# Antibody recognition of an NADH:ubiquinone oxidoreductase 30 kDa subunit domain

The target was an NADH:ubiquinone oxidoreductase 30 kDa subunit domain-containing protein from Bacteroidota.

Target sequence: MNRIETSIDKVKDDIRNFYKPDLYHFVVINAVDLGEKIEVQWFFCEYANPSNIIAFCVQINPDEEIPSIRDIVESSWVAEAELVDLMNIKIQNTAKGFVLEPDFESGPLRKKK

Starting Fv, with heavy (HC) and light (LC) chains each numbered sequentially: VH: EVQLQESGPSLVKPSQTLSLTCSVTGDSVTSDIWSWIRKFPGNKLEYMGYILPGGSTAYHPSLKSRISITRDTSKNQYYLQLNSVTTEDTATYYCASYLKGVWGAGTTVTVSS VL: DIVLTQSPATLSVTPGDSVSLSCRASQSVLYRLHWYQQKSHESPRLLIKYAKLRNSGIPSRFSGSGSGTDFTLSINSVETEDFGMYFCQQRLSELPTFGGGTKLEIK

Backbone model:
């Protein structure tokens, strides 16, 4: 797995410059609770070699809003909805309630270290 | 709350085009990923394809040459066309919400001369 | 394609028994594994989403566990309405895939 450490302010542009729809499959977005920080991970793989995983990684404070990449990769829409509901992450212009009912506990799949 | 209902022919001749309609109520056809799934005799399920909120589609590799999924937002419907059917396309066809996991009642289509 | 292998193919039990159904993925699907129930003449019903989260309205006797490649659906004290087919589904790959199913039948 090839980890690319970046920042909240750069990650959208990094992904935009990297992403080529003919070459890369967008896989998923994950969030890992590191205690004081949360690491958000955008996963891609090559269509030609799916075992070659590329991950853009950003550390954020728990309440920070991350950018949406839906305008770059339409299929990321599902992963963003999942991240908001399942991991309790704030994403630009993304509301809660797409994958979980409103009375469900907040962030039920957010992993602790 | 979300309800889906398939409609279309129950009998199609080999080499013809199978055309099915899914009517969606309780949600917008642009607010989820909307899918076509079929169940063969013998209980094997196959995910045929889906349409994203922005209109992009994804199809099963074995079907790419003959499948089309489209939608009409004014009617809140989406559609399956499967060209050049054979008896191996005999199945129960379901429309389904990707995110909510709600399925229609299904419609059995027999391909026979 | 990510292949999901469900075992056993058939499970014969008496109401009140507790059972476990297995789903194994050919590669990691992370937490993106869902369980469906399909009774005779009914549409599939989502039971468990994201490996372990019960869908709305699903009785607490159903639970899911596992991650990565090995997943389990557990039914504590099977009731007569629980007999039918059970399918796992992964949603990690661009196109989802299903397991072959486990038939839960009365002994």

All structures and binding effects described here were inferred by computation rather than observed.

## Round 1: HC p.Ile33Tyr, LC p.Arg32Tyr and LC p.Tyr50Arg

When these mutations were assessed, the binder was predicted to fall far below the starting design, which was kept. Originally, HC Ile33 lay against target Trp77 and Val78, while LC Arg32 formed a salt bridge and LC Tyr50 a hydrogen bond with target Glu82. The variant could not be placed reliably, so its contacts were unknown.

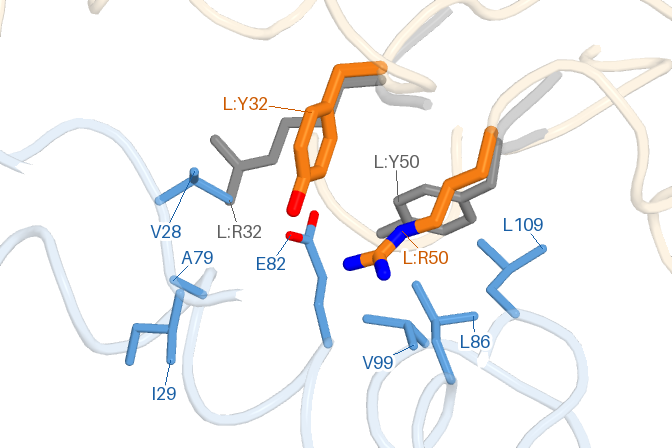
LC p.Tyr50Arg and p.Arg32Tyr near target Glu82 and Leu86, overlaid on the earlier pose, with old side chains gray, new ones orange and target residues blue. Here and below, any dashes link polar atoms that lie close in one sampled model; some don't hold up in repeat predictions, and the text doesn't count them.

## Round 2: HC p.Gly55Tyr, HC p.Leu99Ile and LC p.Tyr50Ser

The computed verdict on this set was greatly reduced binding. In CDR-L2, LC Ser50 lost the hydrogen bond to target Glu82 and only grazed Leu86 and Leu109, probably being too short to replace the ring. In CDR-H3, HC Ile99 exchanged target Trp77 for Phe98. HC Tyr55 stayed peripheral.

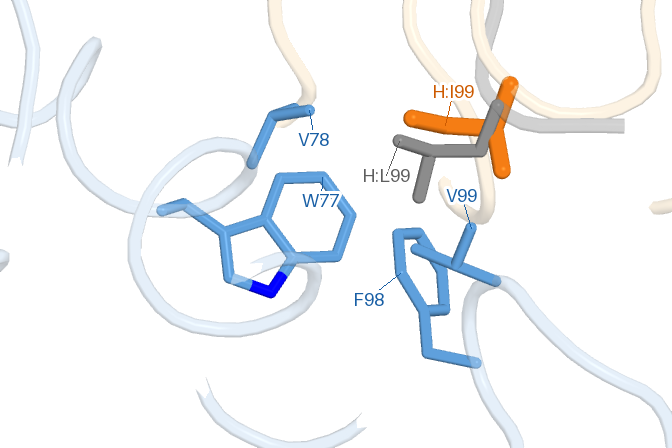
HC p.Leu99Ile with target Trp77, Val78, Phe98 and Val99.

## Round 3: HC p.Ser31Arg, HC p.Ile33Leu and HC p.Leu52Tyr

These mutations were a probable improvement in modelled binding, and the variant became the best design so far. HC Tyr52, in CDR-H2, kept leucine's contacts with target Glu74 and Ser75 and added Trp77, a plausible aromatic partner. HC Leu33 retained only target Val78, and HC Arg31 remained marginal. Elsewhere, HC Lys100 gained hydrogen bonds to the target backbone at Gly97 and Phe98. No mutation could be credited alone.

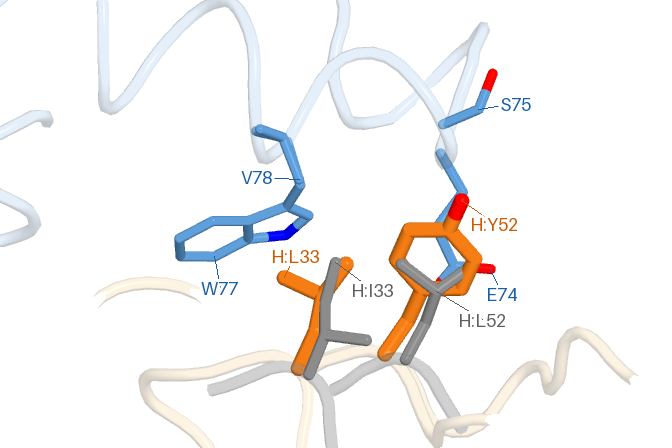
HC p.Leu52Tyr and p.Ile33Leu with target Glu74, Ser75, Trp77 and Val78.

## Round 4: HC p.Gly54Ser, LC p.Tyr31Phe and LC p.Lys52Ser

On assessment, this variant was predicted to perform like the best design so far, and it was not adopted. HC Ser54 hydrogen-bonded to target Glu74, as the glycine backbone had. LC Phe31, in CDR-L1, kept target Met87 and Leu109 and added Leu86, suggesting that this greasy patch needed no hydroxyl. LC position 52 stayed peripheral.

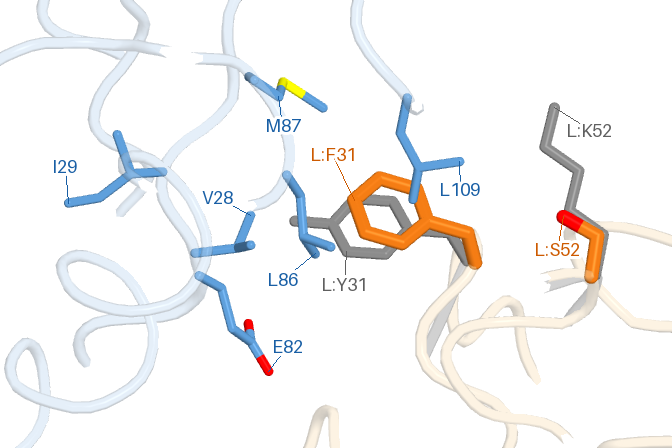
LC p.Tyr31Phe and p.Lys52Ser with target Leu86, Met87 and Leu109.

## Round 5: LC p.Tyr31Lys, LC p.Tyr50Gly and LC p.Ser56Thr

The verdict here was sharply reduced predicted binding. With their rings gone, LC positions 31 and 50 merely brushed target Leu86, and LC Thr56 lost target Glu101. The binder shifted, and its heavy chain let go of target Val78. New polar contacts, including a salt bridge from LC Lys49 to target Asp85, apparently could not compensate.

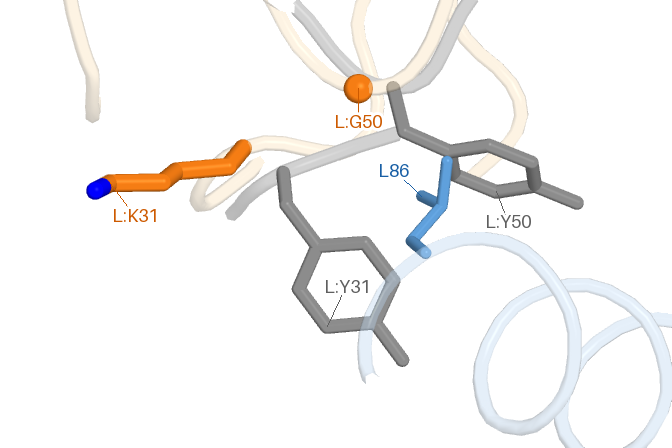
LC p.Tyr50Gly and p.Tyr31Lys near target Leu86, with the old binder overlaid on the new pose.

## Round 6: HC p.Tyr98Leu, LC p.Arg54Phe and LC p.Glu94Ser

This combination was a probable wash in the prediction and was set aside. HC Leu98 rested against target Val78 as tyrosine had, suggesting that a ring was unnecessary there. Neither LC position engaged the target much before or after.

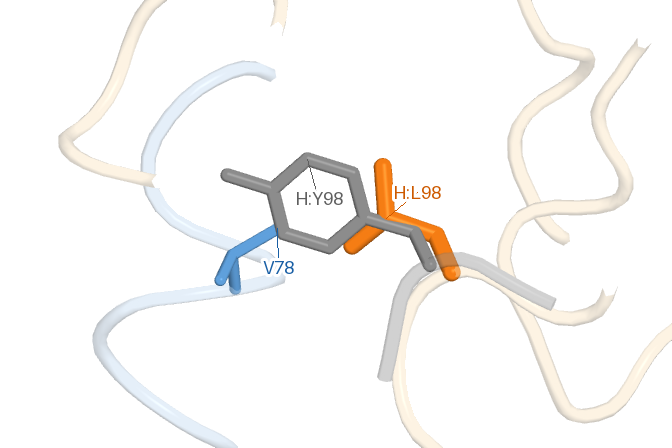
HC p.Tyr98Leu beside target Val78.

## Round 7: HC p.Leu33Pro, HC p.Tyr52Phe and HC p.Leu99Gln

Assessed with these mutations, the binder was predicted to trail the best design so far by a wide margin. HC Leu99 had nestled among target Val78, Ala81, Phe98 and Val99. Polar glutamine, likely a poor match for these residues, kept only Phe98, although it hydrogen-bonded to that residue's backbone. HC Pro33 traded target Val78 for Trp77, HC Phe52 lost Trp77, and HC Lys100 lost its hydrogen bonds to the target backbone.

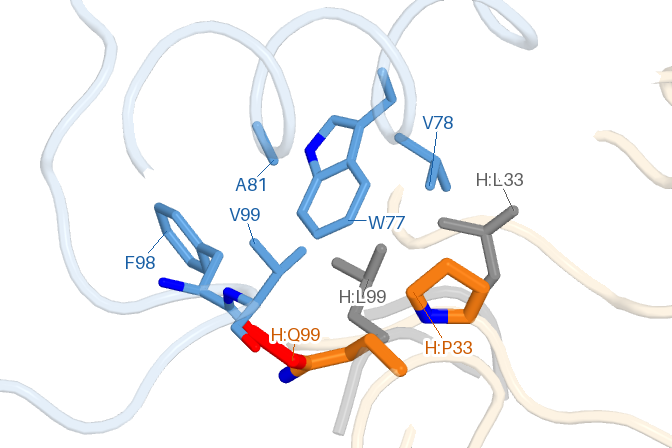
HC p.Leu99Gln and p.Leu33Pro with target Trp77, Val78, Ala81, Phe98 and Val99.

## Round 8: HC p.Pro53Ile, HC p.Leu99Trp and LC p.Tyr50Lys

The modelled verdict on this trio was much weaker binding. No dependable complex emerged. HC Pro53 had leaned on target Trp77, and HC Leu99 and LC Tyr50 had both touched target Val99. Tryptophan may have been too bulky and lysine a poor substitute for a ring, but neither idea could be checked.

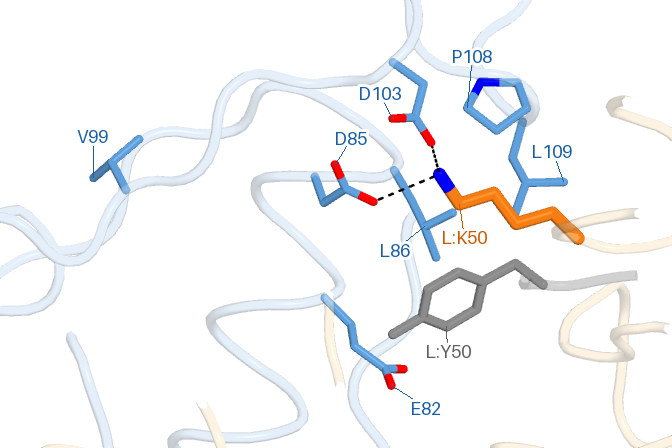
LC p.Tyr50Lys with target Glu82, Asp85, Leu86, Val99 and Leu109.

## Round 9: HC p.Ser56Asn, LC p.Tyr31Arg and LC p.Leu53Ile

These changes brought a probable impairment of computed binding. HC Asn56 preserved the hydrogen bond to target Glu74, and LC Ile53 still met target Phe104, Pro108 and Leu109. The likeliest liability was LC Arg31, which gave up target Met87 and Leu109 and brought a positive charge close to target Lys111.

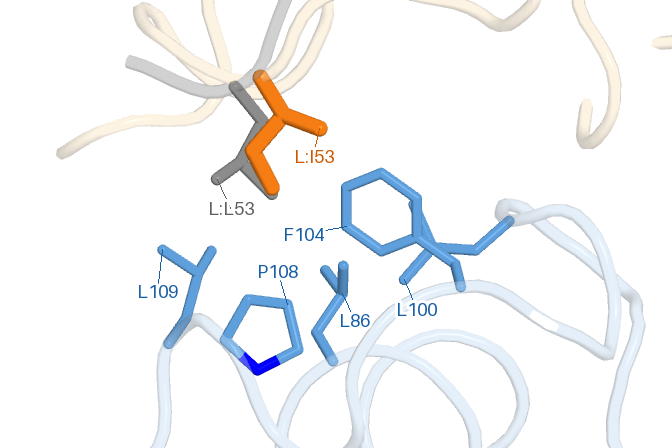
LC p.Leu53Ile with target Phe104, Pro108 and Leu109.

## Round 10: HC p.Arg31Val, HC p.Pro53Phe and LC p.Lys52Trp

Once assessed, this variant was expected to bind far less well than the best design so far. HC Val31 gained contact with target Phe98, and LC Trp52 with target Leu109. However, HC Phe53 lost proline's contact with target Trp77, and HC Lys100 no longer bonded to the target backbone. Removing the rigid proline may have reshaped CDR-H2.

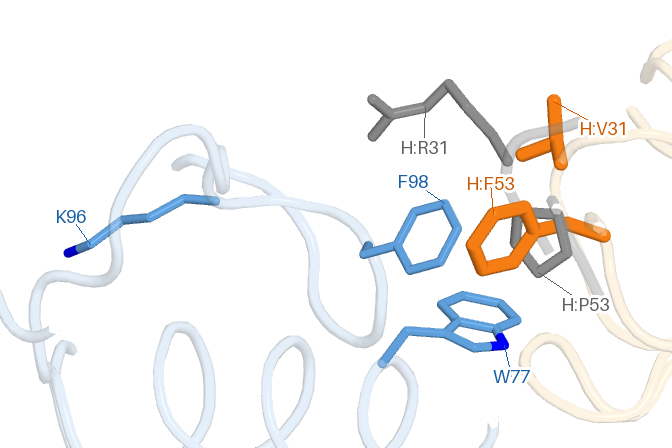
HC p.Arg31Val and p.Pro53Phe with target Trp77, Lys96 and Phe98.

## Round 11: HC p.Ser56Leu, HC p.Tyr98Ile and LC p.Lys49Asn

The predicted verdict on these mutations was reduced binding. HC Leu56 touched target Glu74 but could not donate serine's hydrogen bond, and HC Ile98 lost hold of target Val78. Either loss could have mattered. In the framework, LC Asn49 maintained lysine's hydrogen bond to the backbone of target Val99.

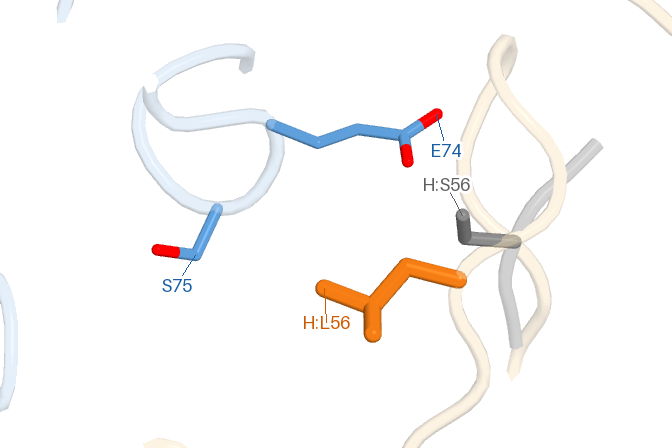
HC p.Ser56Leu with target Glu74 and Ser75.

## Round 12: HC p.Tyr98Ile, HC p.Leu99Ile and LC p.Tyr50Ile

For this set, the model indicated a probable severe impairment. The original residues had together covered target Val78, Ala81, Glu82, Leu86 and Val99, whereas the variant found no trustworthy binding position. Hydrophobicity alone seemed insufficient, perhaps because isoleucine branches near the backbone and cannot hydrogen-bond to Glu82.

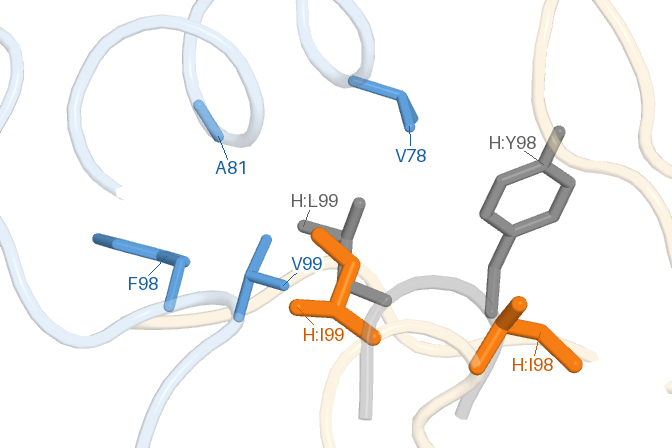
HC p.Leu99Ile and p.Tyr98Ile with target Val78, Ala81, Phe98 and Val99.

## Round 13: HC p.Leu33Tyr, LC p.Leu92Phe and LC p.Glu94Phe

Assessment of these mutations gave a binder predicted to underperform the best design so far. Yet each added contacts: HC Tyr33 hydrogen-bonded to the target backbone at Ser75 and Val78, LC Phe92 met target Val27 and Val28, and LC Phe94 reached target His25. The cost may have lain elsewhere, as HC Tyr52 lost target Trp77 and HC Leu99 lost target Ala81 and Val99.

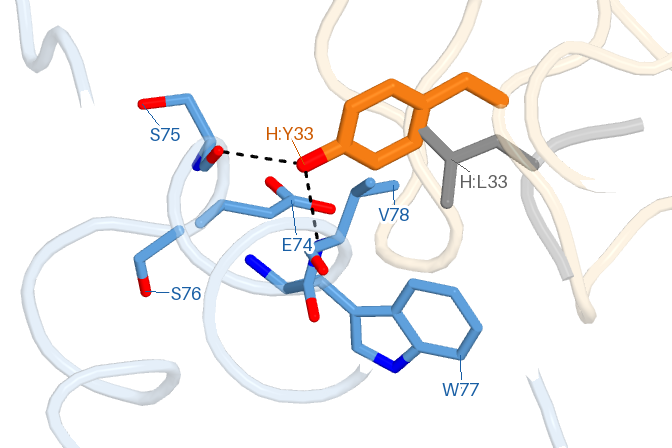
HC p.Leu33Tyr with target Ser75, Trp77 and Val78.

## Round 14: LC p.Tyr31Glu, LC p.Tyr50Trp and LC p.Leu92Asn

The computed verdict was a steep fall in binding. LC Trp50 still touched target Glu82 and Leu86 but lost the hydrogen bond, along with Val99 and Leu109, so a larger ring did not seem to replace tyrosine. LC Glu31 lost target Met87, and LC Asn92 made no lasting contact. The binder moved, pulling HC Leu99 off target Val78, Phe98 and Val99.

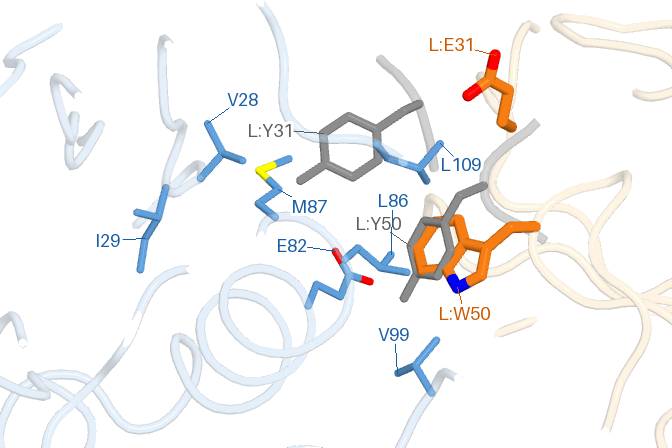
LC p.Tyr50Trp and p.Tyr31Glu with target Glu82, Leu86, Met87 and Leu109.

## Round 15: LC p.Tyr31Pro, LC p.Ser56Gly and LC p.Arg91Leu

These mutations were a probable wash for predicted binding and were not retained. LC Pro31 only skimmed target Leu109, LC Gly56 lost target Glu101, and LC position 91 lacked a stable contact either way. The ring at LC position 31 thus appeared dispensable, which hinted that introduced charge, or the accompanying mutations, explained the earlier setbacks there.

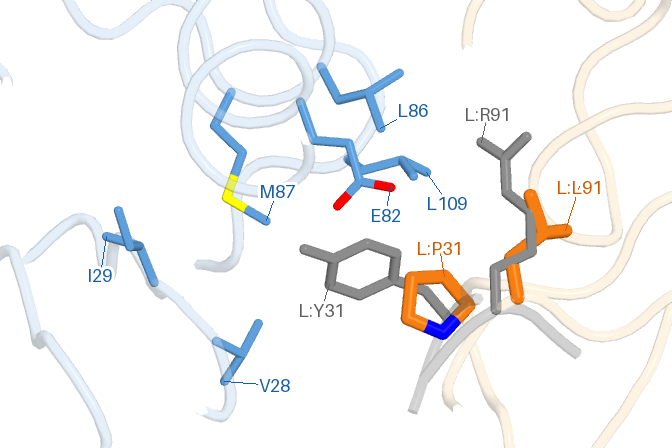
LC p.Tyr31Pro and p.Arg91Leu with target Glu82, Leu86, Met87 and Leu109.

## Round 16: HC p.Gly54Ser, LC p.Arg91Ser and LC p.Leu92Phe

With this set assessed, the binder was predicted to outperform the best design so far, and replaced it. HC Ser54 kept a hydrogen bond to target Glu74. In CDR-L3, LC Ser91 lightly touched target Glu82, and LC Phe92 settled more fully against target Val27. LC Lys49 also gained target Leu100 and Phe104. HC Ser54 had appeared in a neutral round and LC Phe92 in an unfavorable one, so the gain may have come from LC Ser91 or from the combination.

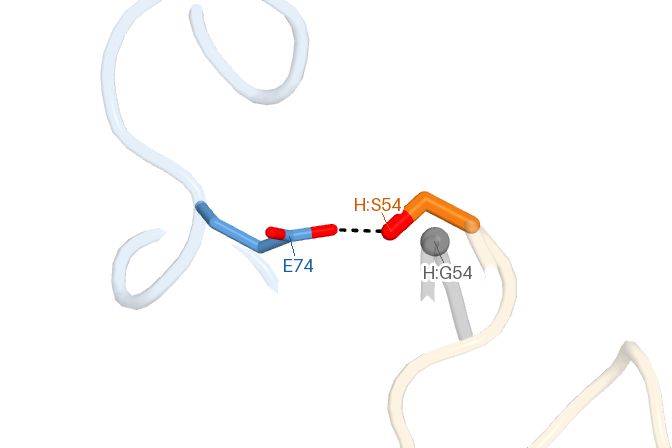
HC p.Gly54Ser beside target Glu74.

## Round 17: HC p.Asp32Ser, HC p.Tyr98Arg and LC p.Tyr31Phe

The verdict on this trio was improved predicted binding, and it was carried forward. HC Arg98 and LC Phe31 preserved their predecessors' contacts, while HC Ser32 just reached target Phe98. Nearby, HC Lys100 gained contact with target Phe98 and a salt bridge to Glu101. Removing an aspartate and adding an arginine may have suited this acidic surface, though neither change was tested alone.

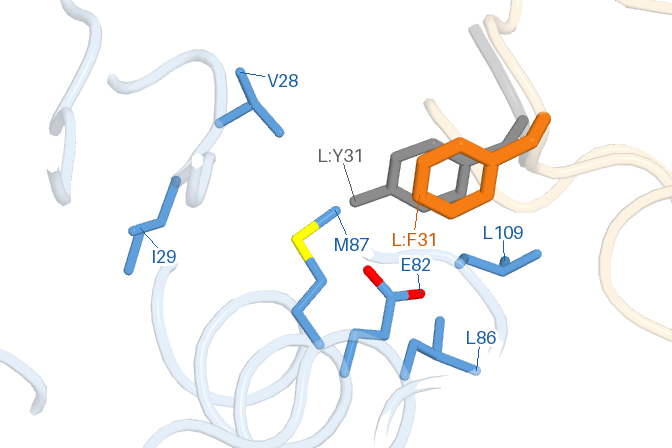
LC p.Tyr31Phe with target Leu86, Met87 and Leu109.

## Round 18: HC p.Ser32Gln, HC p.Arg98Tyr and HC p.Gly101Leu

These changes were a probable impairment of modelled binding and were discarded. HC Gln32 lay against target Phe98, HC Tyr98 still met target Val78, and HC Leu101 stayed clear of the target, while LC Phe31 lost target Leu86. The contacts explained little; lost positive charge or a stiffer CDR-H3 might have contributed.

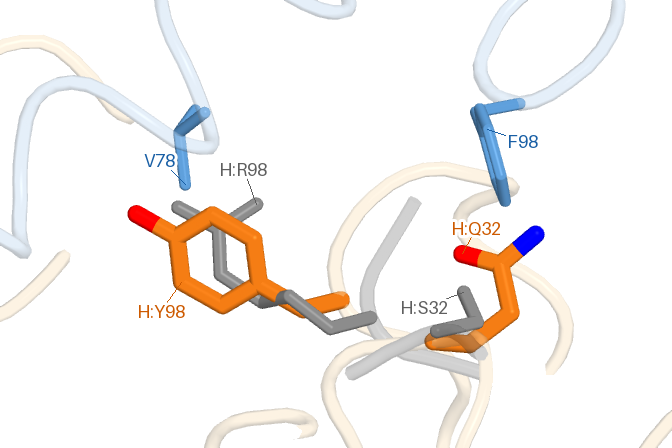
HC p.Arg98Tyr and p.Ser32Gln with target Val78 and Phe98.

## What the predictions favored

The best design overall came from round 17 and combined the mutations of rounds 3, 16 and 17. It had a confidently modelled interface and was predicted to bind far better than the starting design.

Final sequence: VH: EVQLQESGPSLVKPSQTLSLTCSVTGDSVTRSLWSWIRKFPGNKLEYMGYIYPSGSTAYHPSLKSRISITRDTSKNQYYLQLNSVTTEDTATYYCASRLKGVWGAGTTVTVSS VL: DIVLTQSPATLSVTPGDSVSLSCRASQSVLFRLHWYQQKSHESPRLLIKYAKLRNSGIPSRFSGSGSGTDFTLSINSVETEDFGMYFCQQSFSELPTFGGGTKLEIK

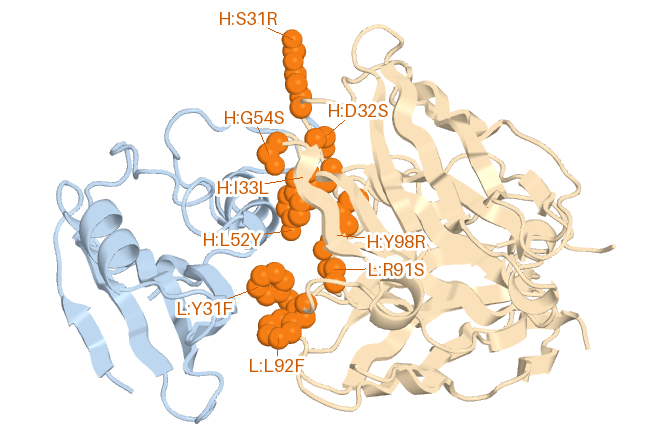
The final complex, with the target pale blue, the binder pale orange and side chains that differ from the start as orange spheres.

The predictions favored tyrosine at LC position 50, donating a hydrogen bond to target Glu82 while covering Leu86, Val99 and Leu109. They also favored leucine at HC position 99, between the target's Trp77–Val78 helical surface and Phe98–Val99 loop, and proline at HC position 53, against Trp77. Every variant replacing any of these fared far worse, though always with other mutations present.

Around that core, the preferred design met target Trp77 with HC Leu33 and Tyr52, and target Val78 with HC Arg98. It offered hydrogen-bond donors or positive charges to the target's acids: HC Ser54 and Ser56 to Glu74, LC Arg32 to Glu82, and HC Lys100 to Glu101. Nonpolar LC Phe31 and Leu53 flanked target Leu109, while LC Lys49 bonded to the backbone of target Val99.

The predictions argued against charge at LC position 31, isoleucine at HC position 98, and added bulk that gained peripheral contacts while loosening the core.